# A minibinder against a STAS/SEC14 domain-containing protein

A phenylalanine sits among acidic residues in a loop of the target, a STAS/SEC14 domain-containing protein. It offered a 92-residue minibinder an aromatic surface to cover, with charges to pair nearby. All structures and outcomes here were computed from models of the interface, not measured.

Target sequence: MFKYRYAIEYKADFNEVILDLGIDSSLKNGYLITNSLGSDIFGDSATIQEEVGKLIELLKGKIKLYEGGGNVNLIRSDKFFTNFEDIFAEDDEENRTCEIEKVEYVKILLLWAKENFKYKSQRGVIMKEEAEGALDWIKKIHIEICEIERQQVEW

Starting binder: MRLRPLPSPEGRPPAVWVYLDDRGRHIPFRLTREGDTARLKASPKALATMTDETADALAVVAEAFLAGRLPPDLDLSADSPAELRERLERLR

Predicted starting complex, target first:
């Protein structure tokens, strides 16, 4: 289960889904993650698979650090956390960052991806077969994440 | 082409905007007022791929910003920079 509160907004004129993470005060600066979903992580299957794949490699210890983003935020993931740092923060402003547990980031990325593929299919922007394939892949990844979480508890 | 603000911290006006091109690419930028001019900051990725049409559209947005015609709830589309200027000029 994803740990934080969220809201989903459907932007018909953009054919995009917005996952509002700014409504949970326990996730400081959660709006930064919202901004990355779409602007740093493009909503196509290939881009999402690449991001999730790197996060899984990091969870499995195959890599120690992953750096992504570069359009609205710098995204840095290590063993336990993913950090989003606002590229547009000015020198006289407080550094704007959001830190989230990496497993929770994968969960919200999958949630956003699922809603995005469903909506784009409903809007006729992507083929039904493409959406179905992406949803099947998301289901498999969710199973893999659950297994990784279980193994981490076992020590 | 489409234009909307990105979410900002609670109680603050939008500082970062997204120009959405015809291919669905997000071109984010920040506008800052410096006296009678606007400073526009775009990401390095956006600058590397910027077209003349996108640059013209951003100039139109900067003009509207200086005139106080970028409301925080703006969600606007246009078929050209000239049409974008016309639509922004009708805002109060």
């Amino acid at each position: 289960m994803f740990k934080y509160r969220y809201a989903i907004e459907y932007k018909a004129d953009f054919n995009e889904v917005i996952l509002d993470l700014g409504i949970d005060s326990s996730l400081k600066n959660g709006y930064l993650i919202t901004n990355s979903l779409g602007s740093d992580i493009f909503g196509d299957s290939a881009t999402i698979q690449e991001e999730v794949g790197k996060l899984i490699e990091l969870l499995k210890g195959k890599i120690k650090l992953y750096e992504g983003g570069g359009n609205v935020n710098l995204i840095r993931s290590d063993k336990f956390f993913t950090n989003f740092e606002d590229i547009f923060a000015e020198d006289d402003e407080e550094n704007r960052t959001c830190e989230i547990e990496k497993v929770e980031y994968v969960k919200i990325l999958l949630l956003w991806a699922k809603e995005n593929f469903k909506y784009k299919s409903q809007r006729g922007v992507i083929m039904k077969e493409e959406a179905e394939g992406a949803l099947d892949w998301i289901k498999k990844i969710h199973i893999e994440i659950c297994e990784i979480e279980r193994q981490q508890v076992e020590w | 082409m489409r234009l909307r603000p990105l979410p900002s911290p609670e109680g603050r006006p939008p500082a970062v905007w997204v120009y959405l091109d015809d291919r669905g690419r997000h071109i984010p930028f920040r506008l800052t007022r410096e006296g009678d001019t606007a400073r526009l900051k775009a990401s390095p990725k956006a600058l590397a791929t910027m077209t003349d049409e996108t640059a013209d559209a951003l100039a139109v947005v900067a003009e509207a910003f200086l005139a106080g015609r970028l409301p925080p709830d703006l969600d606007l589309s246009a078929d050209s920079p000239a049409e974008l200027r016309e639509r922004l000029e009708r805002l109060r």

The binder's strands lay across that residue, Phe88, while its N-terminal loop ran past the target's Phe14, Asn35 and Tyr31. Each trial mutated the incumbent, the best design up to that point.

## The strands and their surroundings

The first trial combined Arg12 to Asp with Val16 to Ile, and predicted affinity did not depart from the incumbent's. Aspartate removed a positive charge near the target's Arg96, and isoleucine met target Phe88 as valine had. The binder's Lys41 lost its hydrogen bond to the backbone of target Ile87. Neither mutation was kept.

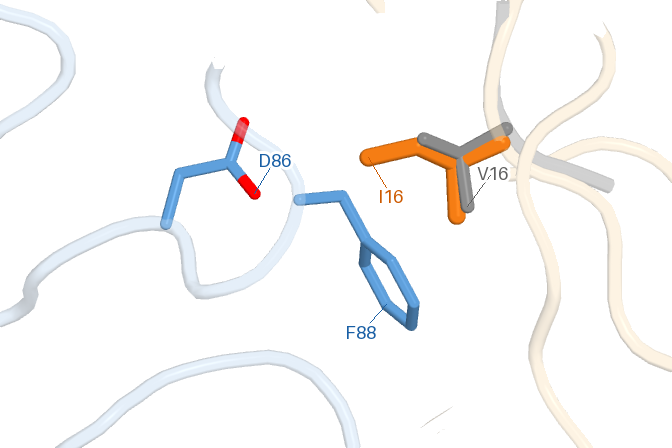
Val16 to Ile beside Asp86 and Phe88, with the old side chain gray, the new one orange and target residues blue. Dashes in these pictures mark polar contacts in a single prediction; the text goes by what most predictions agree on, which may be fewer bonds.

The His26 to Glu variant performed on par with the incumbent in the models and was set aside. Histidine had hydrogen-bonded to the target's Glu16 and Ser39 and, through its backbone, to Asn71. Glutamate kept only the Ser39 contacts, and why the losses cost so little was unclear.

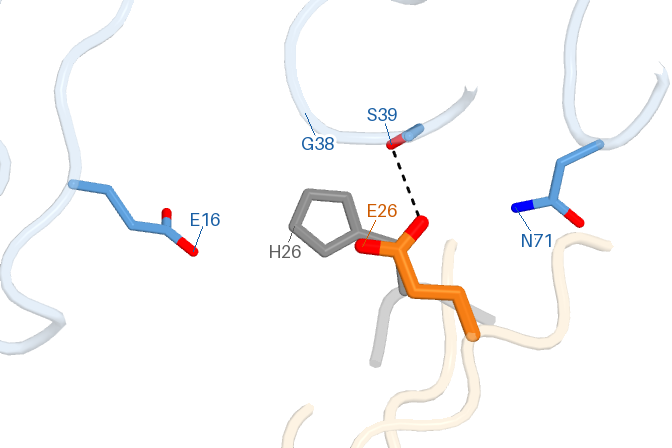
His26 to Glu with target Glu16, Gly38, Ser39 and Asn71.

Ala42 to Trp appeared to leave modelled binding unchanged. In this loop position, both residues only grazed the target's Phe88, so the large ring added no substantial contact. Alanine stayed.

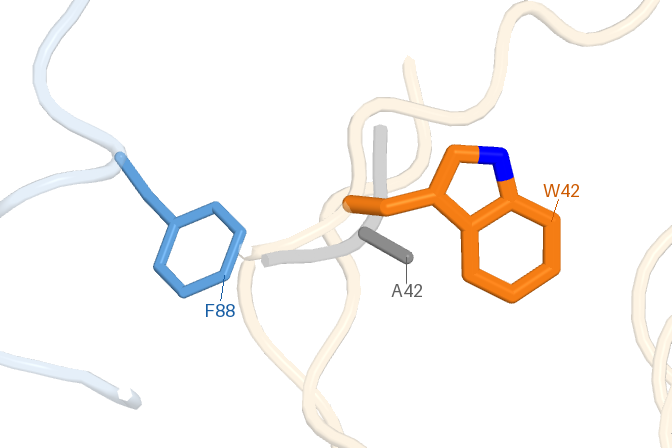
Ala42 to Trp near target Phe88.

Leu20 to Met with Asp75 to Phe was predicted to preserve the incumbent's affinity. Methionine rested against the target's Phe14 as leucine had. Phenylalanine removed a negative charge near target Asp13 and reached Lys11 and Phe14. Despite that plausible chemistry, the two strand mutations brought no net gain and were dropped.

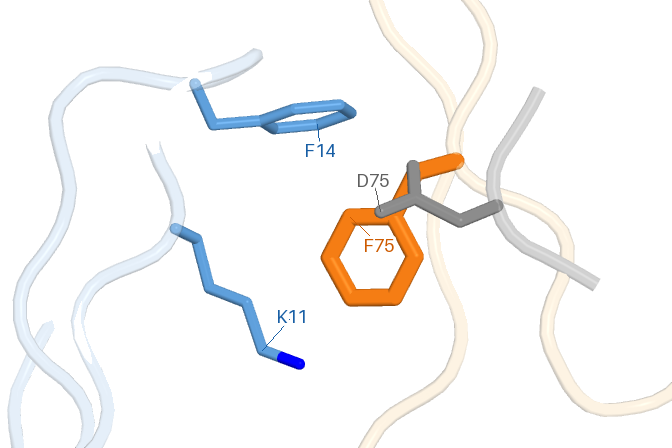
Asp75 to Phe with target Lys11 and Phe14.

Pro28 to Val brought a steep decline in predicted affinity. From the second strand, proline had nestled against the target's Asn71, Val72 and Phe88, whereas the variant could not be placed reliably. The compact ring may have fitted this junction in a way that branched valine could not.

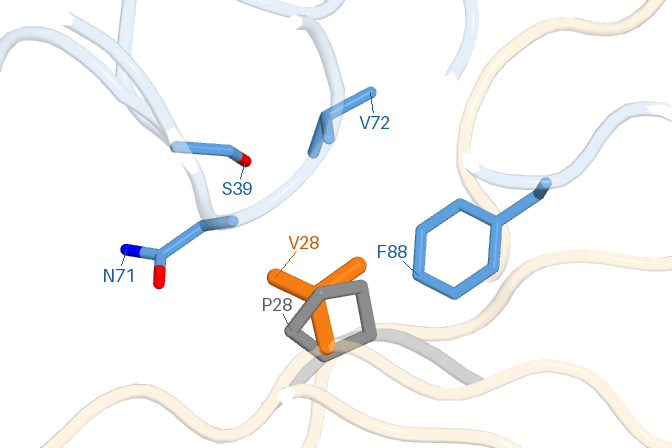
Pro28 to Val amid target Ser39, Asn71, Val72 and Phe88.

## The target's helix and acidic loop

The Pro7 to Val variant was predicted to bind better than the incumbent and replaced it. Proline had only skirted the target's Tyr31, Thr34 and Asn35. Valine leaned on Tyr31 and made a backbone hydrogen bond to Asn35, suggesting that a less constrained loop settled more easily against the helix.

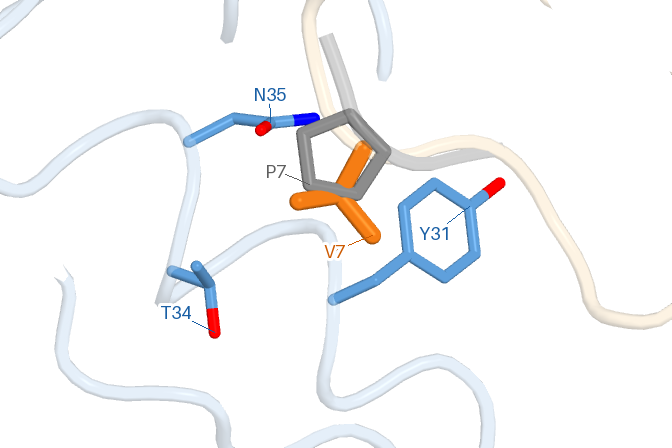
Pro7 to Val beside target Tyr31, Thr34 and Asn35.

Pro9 to Ile appeared to impair modelled binding severely. Proline had lain against the target's Tyr31 and Arg96, and with isoleucine no dependable binding arrangement emerged. Hydrophobicity alone probably could not replace the ring's shape or its restraint on the loop.

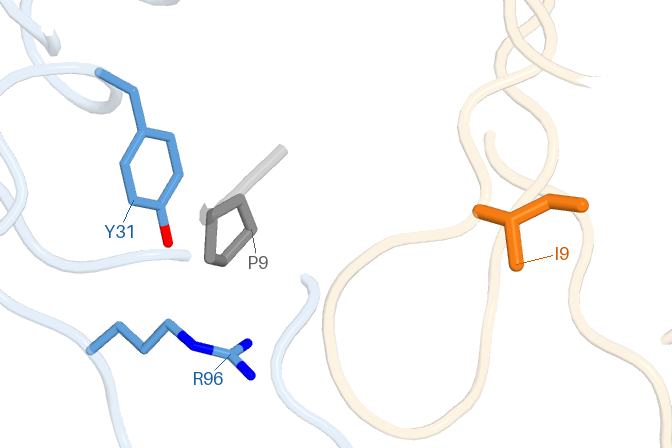
Pro9 to Ile, superimposed on the earlier design's pose, with target Tyr31 and Arg96.

Arg30 to Met with Asp75 to Arg was expected to match the incumbent's affinity and was not retained. Methionine still touched target Phe88 but gave up a hydrogen bond to its backbone and salt bridges to Glu90 and Glu93. Arg75 reached target Phe14, while turning a salt bridge with Lys11 into a meeting of like charges. Either these bridges contributed little or the new contact offset their loss.

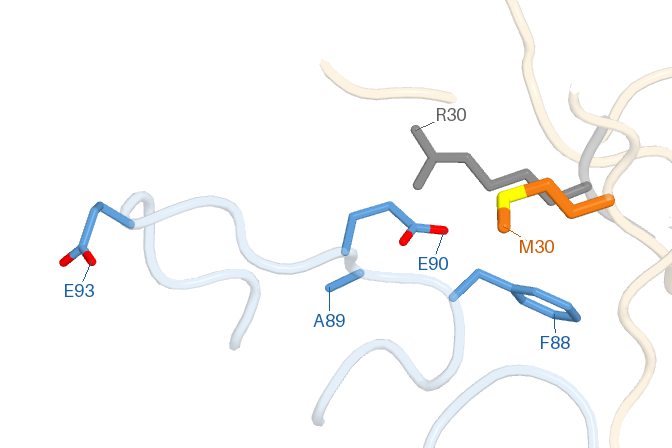
Arg30 to Met with target Phe88, Ala89, Glu90 and Glu93.

For Leu6 to Lys, computed affinity fell far below the incumbent's. Leucine had fitted against the target's Asn35 and Val72, and the variant found no trustworthy placement. A likely cause was the cost of bringing a charge against nonpolar Val72.

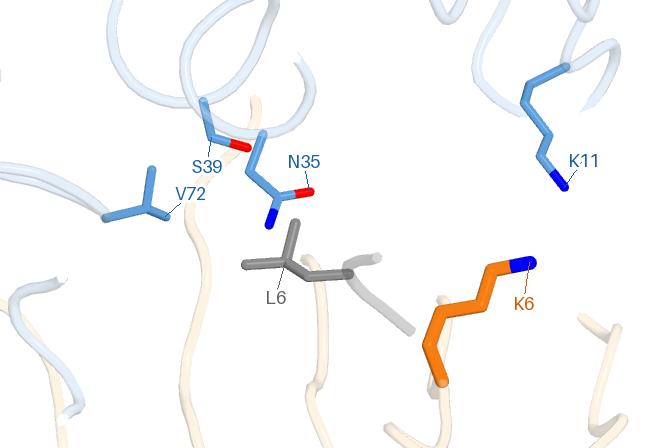
Leu6 to Lys, superimposed on the earlier design's pose, with target Lys11, Asn35, Ser39 and Val72.

## Around the target's Phe14 and Asn71

The variant combining Arg2 to Pro with Leu91 to Ala outperformed the incumbent in the predictions, and both mutations were carried forward. Proline stayed against the target's Asp13 and Phe14, without arginine's hydrogen bond to the Asp13 backbone. The binder's Val18 and His26 gained contact with Phe14, and its Ser77 with Asp13. Position 91, in the third helix, had no lasting target contact in either form, but neither mutation was tested alone.

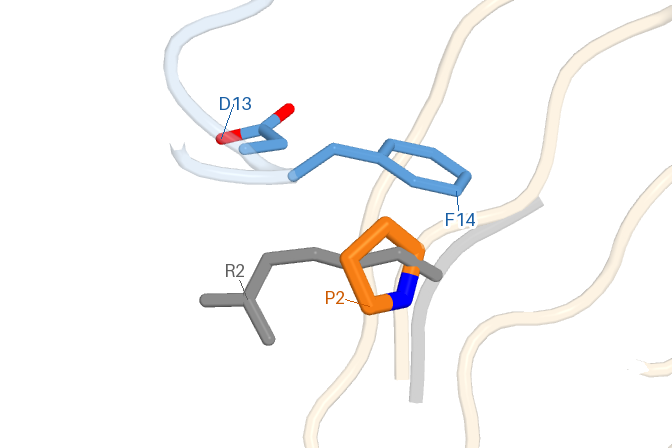
Arg2 to Pro beside target Asp13 and Phe14.

Arg4 to Tyr with Val18 to Tyr appeared to weaken predicted binding greatly. Tyr4 kept contact with target Phe14 but lost Lys11, and Tyr18 merely brushed the Phe14 ring that valine had rested on. The binder's His26 also lost Phe14. Two bulky rings may have crowded this patch, although either could have been responsible.

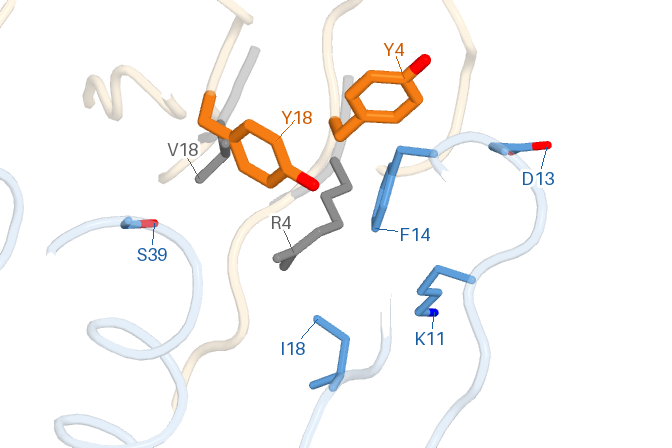
Arg4 to Tyr and Val18 to Tyr with target Lys11, Asp13, Phe14, Ile18 and Ser39.

Ala46 to Asn, in the first helix, was predicted to reduce affinity relative to the incumbent. Asparagine hydrogen-bonded to target Asn71, which alanine had scarcely reached. The binder shifted, gaining some contacts but parting its Arg4 from target Lys11 and its Val18 from Phe14. The new bond apparently did not repay the rearrangement.

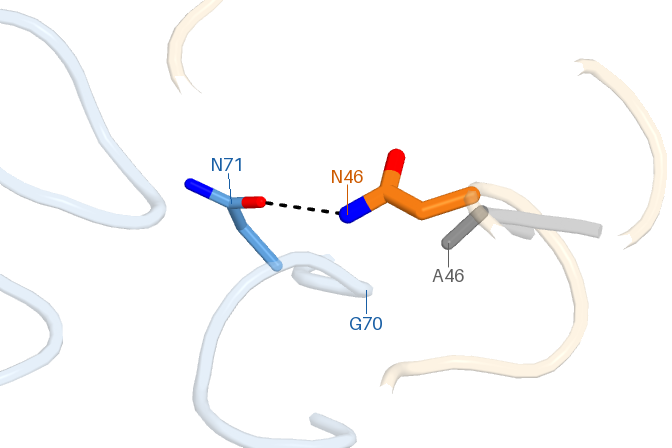
Ala46 to Asn, with the old binder superimposed on the new pose, near target Gly70 and Asn71.

His26 to Ser produced a decline in computed affinity. Serine hydrogen-bonded to the target's Ser39 and Asn71 but lost histidine's contacts with Phe14, Glu16 and Gly38. Since glutamate had been tolerated in an earlier incumbent, side-chain size may have mattered more than any single bond.

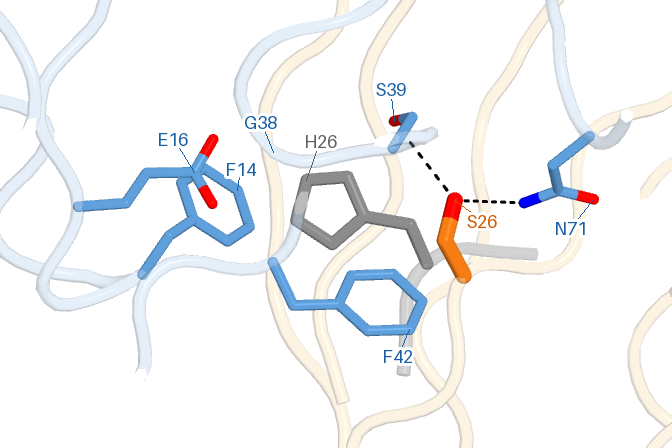
His26 to Ser with target Phe14, Glu16, Gly38, Ser39, Phe42 and Asn71.

## The binder's N-terminal loop

The Met1 to Arg variant performed better in the models and became the incumbent. Neither residue touched the target consistently, so direct contacts did not explain the gain. The binder shifted, and its Arg4 left target Lys11 for a salt bridge with Glu16, a hydrogen bond to the Leu37 backbone and contact with Gly38.

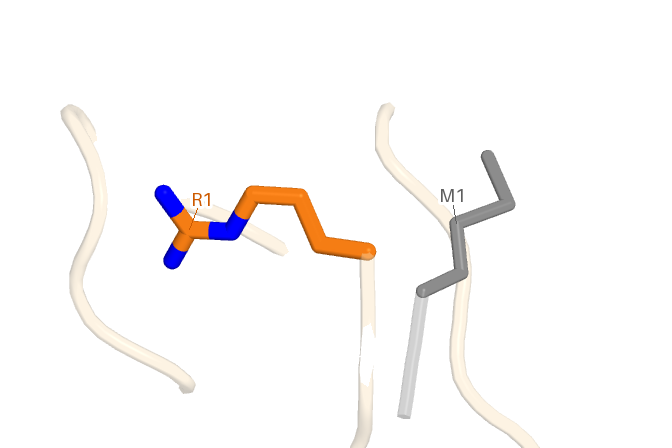
Met1 to Arg, with no target residue near enough to be drawn.

Val7 to Pro, a reversion, appeared to impair modelled binding sharply and was rejected. Both residues made a backbone hydrogen bond to target Asn35, so that bond could not account for the difference. The binder moved and its Arg4 lost the contacts with target Glu16, Leu37 and Gly38, suggesting that position 7 influenced how the whole loop lay.

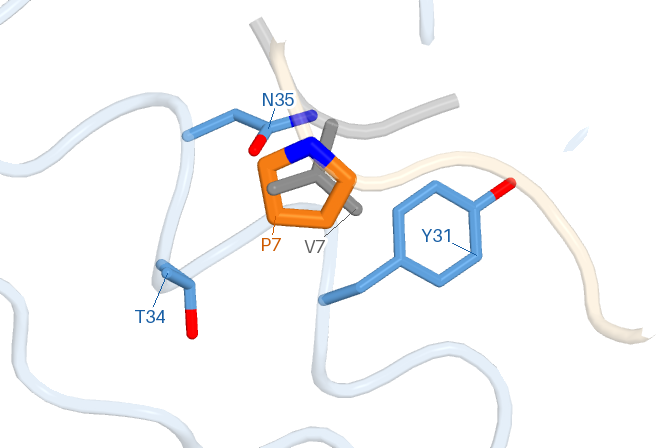
Val7 to Pro beside target Tyr31, Thr34 and Asn35.

## The whole interface

The best design carried Met1 to Arg, Arg2 to Pro, Pro7 to Val and Leu91 to Ala. It was predicted to bind far better than the starting binder, through a confidently modelled interface.

Final binder: RPLRPLVSPEGRPPAVWVYLDDRGRHIPFRLTREGDTARLKASPKALATMTDETADALAVVAEAFLAGRLPPDLDLSADSPAELRERLERAR

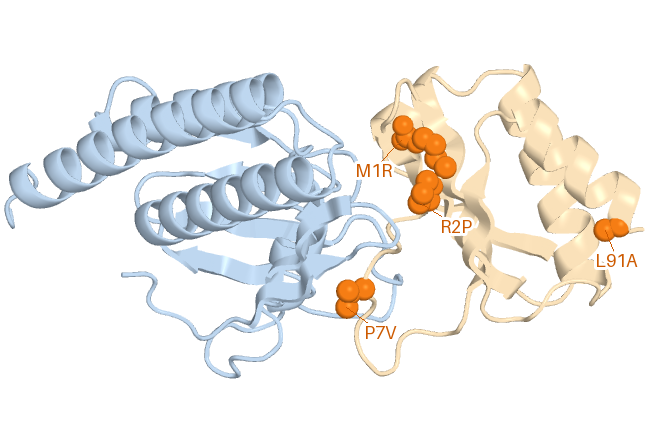
The final complex, with the target pale blue, the binder pale orange and side chains that differ from the start as orange spheres.

The predictions favored a binder loop with nonpolar Leu6 against the target's Asn35 and Val72, valine rather than proline at position 7, and Pro9 against Tyr31. They also favored Arg1 and, as a pair, Pro2 and Ala91, with the long, positive Arg4 reaching target Phe14 and Glu16. In the strands, they favored Pro28 against target Val72 and Phe88, and histidine over serine at position 26.

They disfavored lysine at binder position 6, branched replacements for Pro9 or Pro28, paired tyrosines at 4 and 18, and asparagine at 46. Charge changes at 12, 30 and 75, each tested alongside another mutation, made little net difference. In these models, the target appeared to reward close fit and loop placement more than any individual salt bridge or hydrogen bond.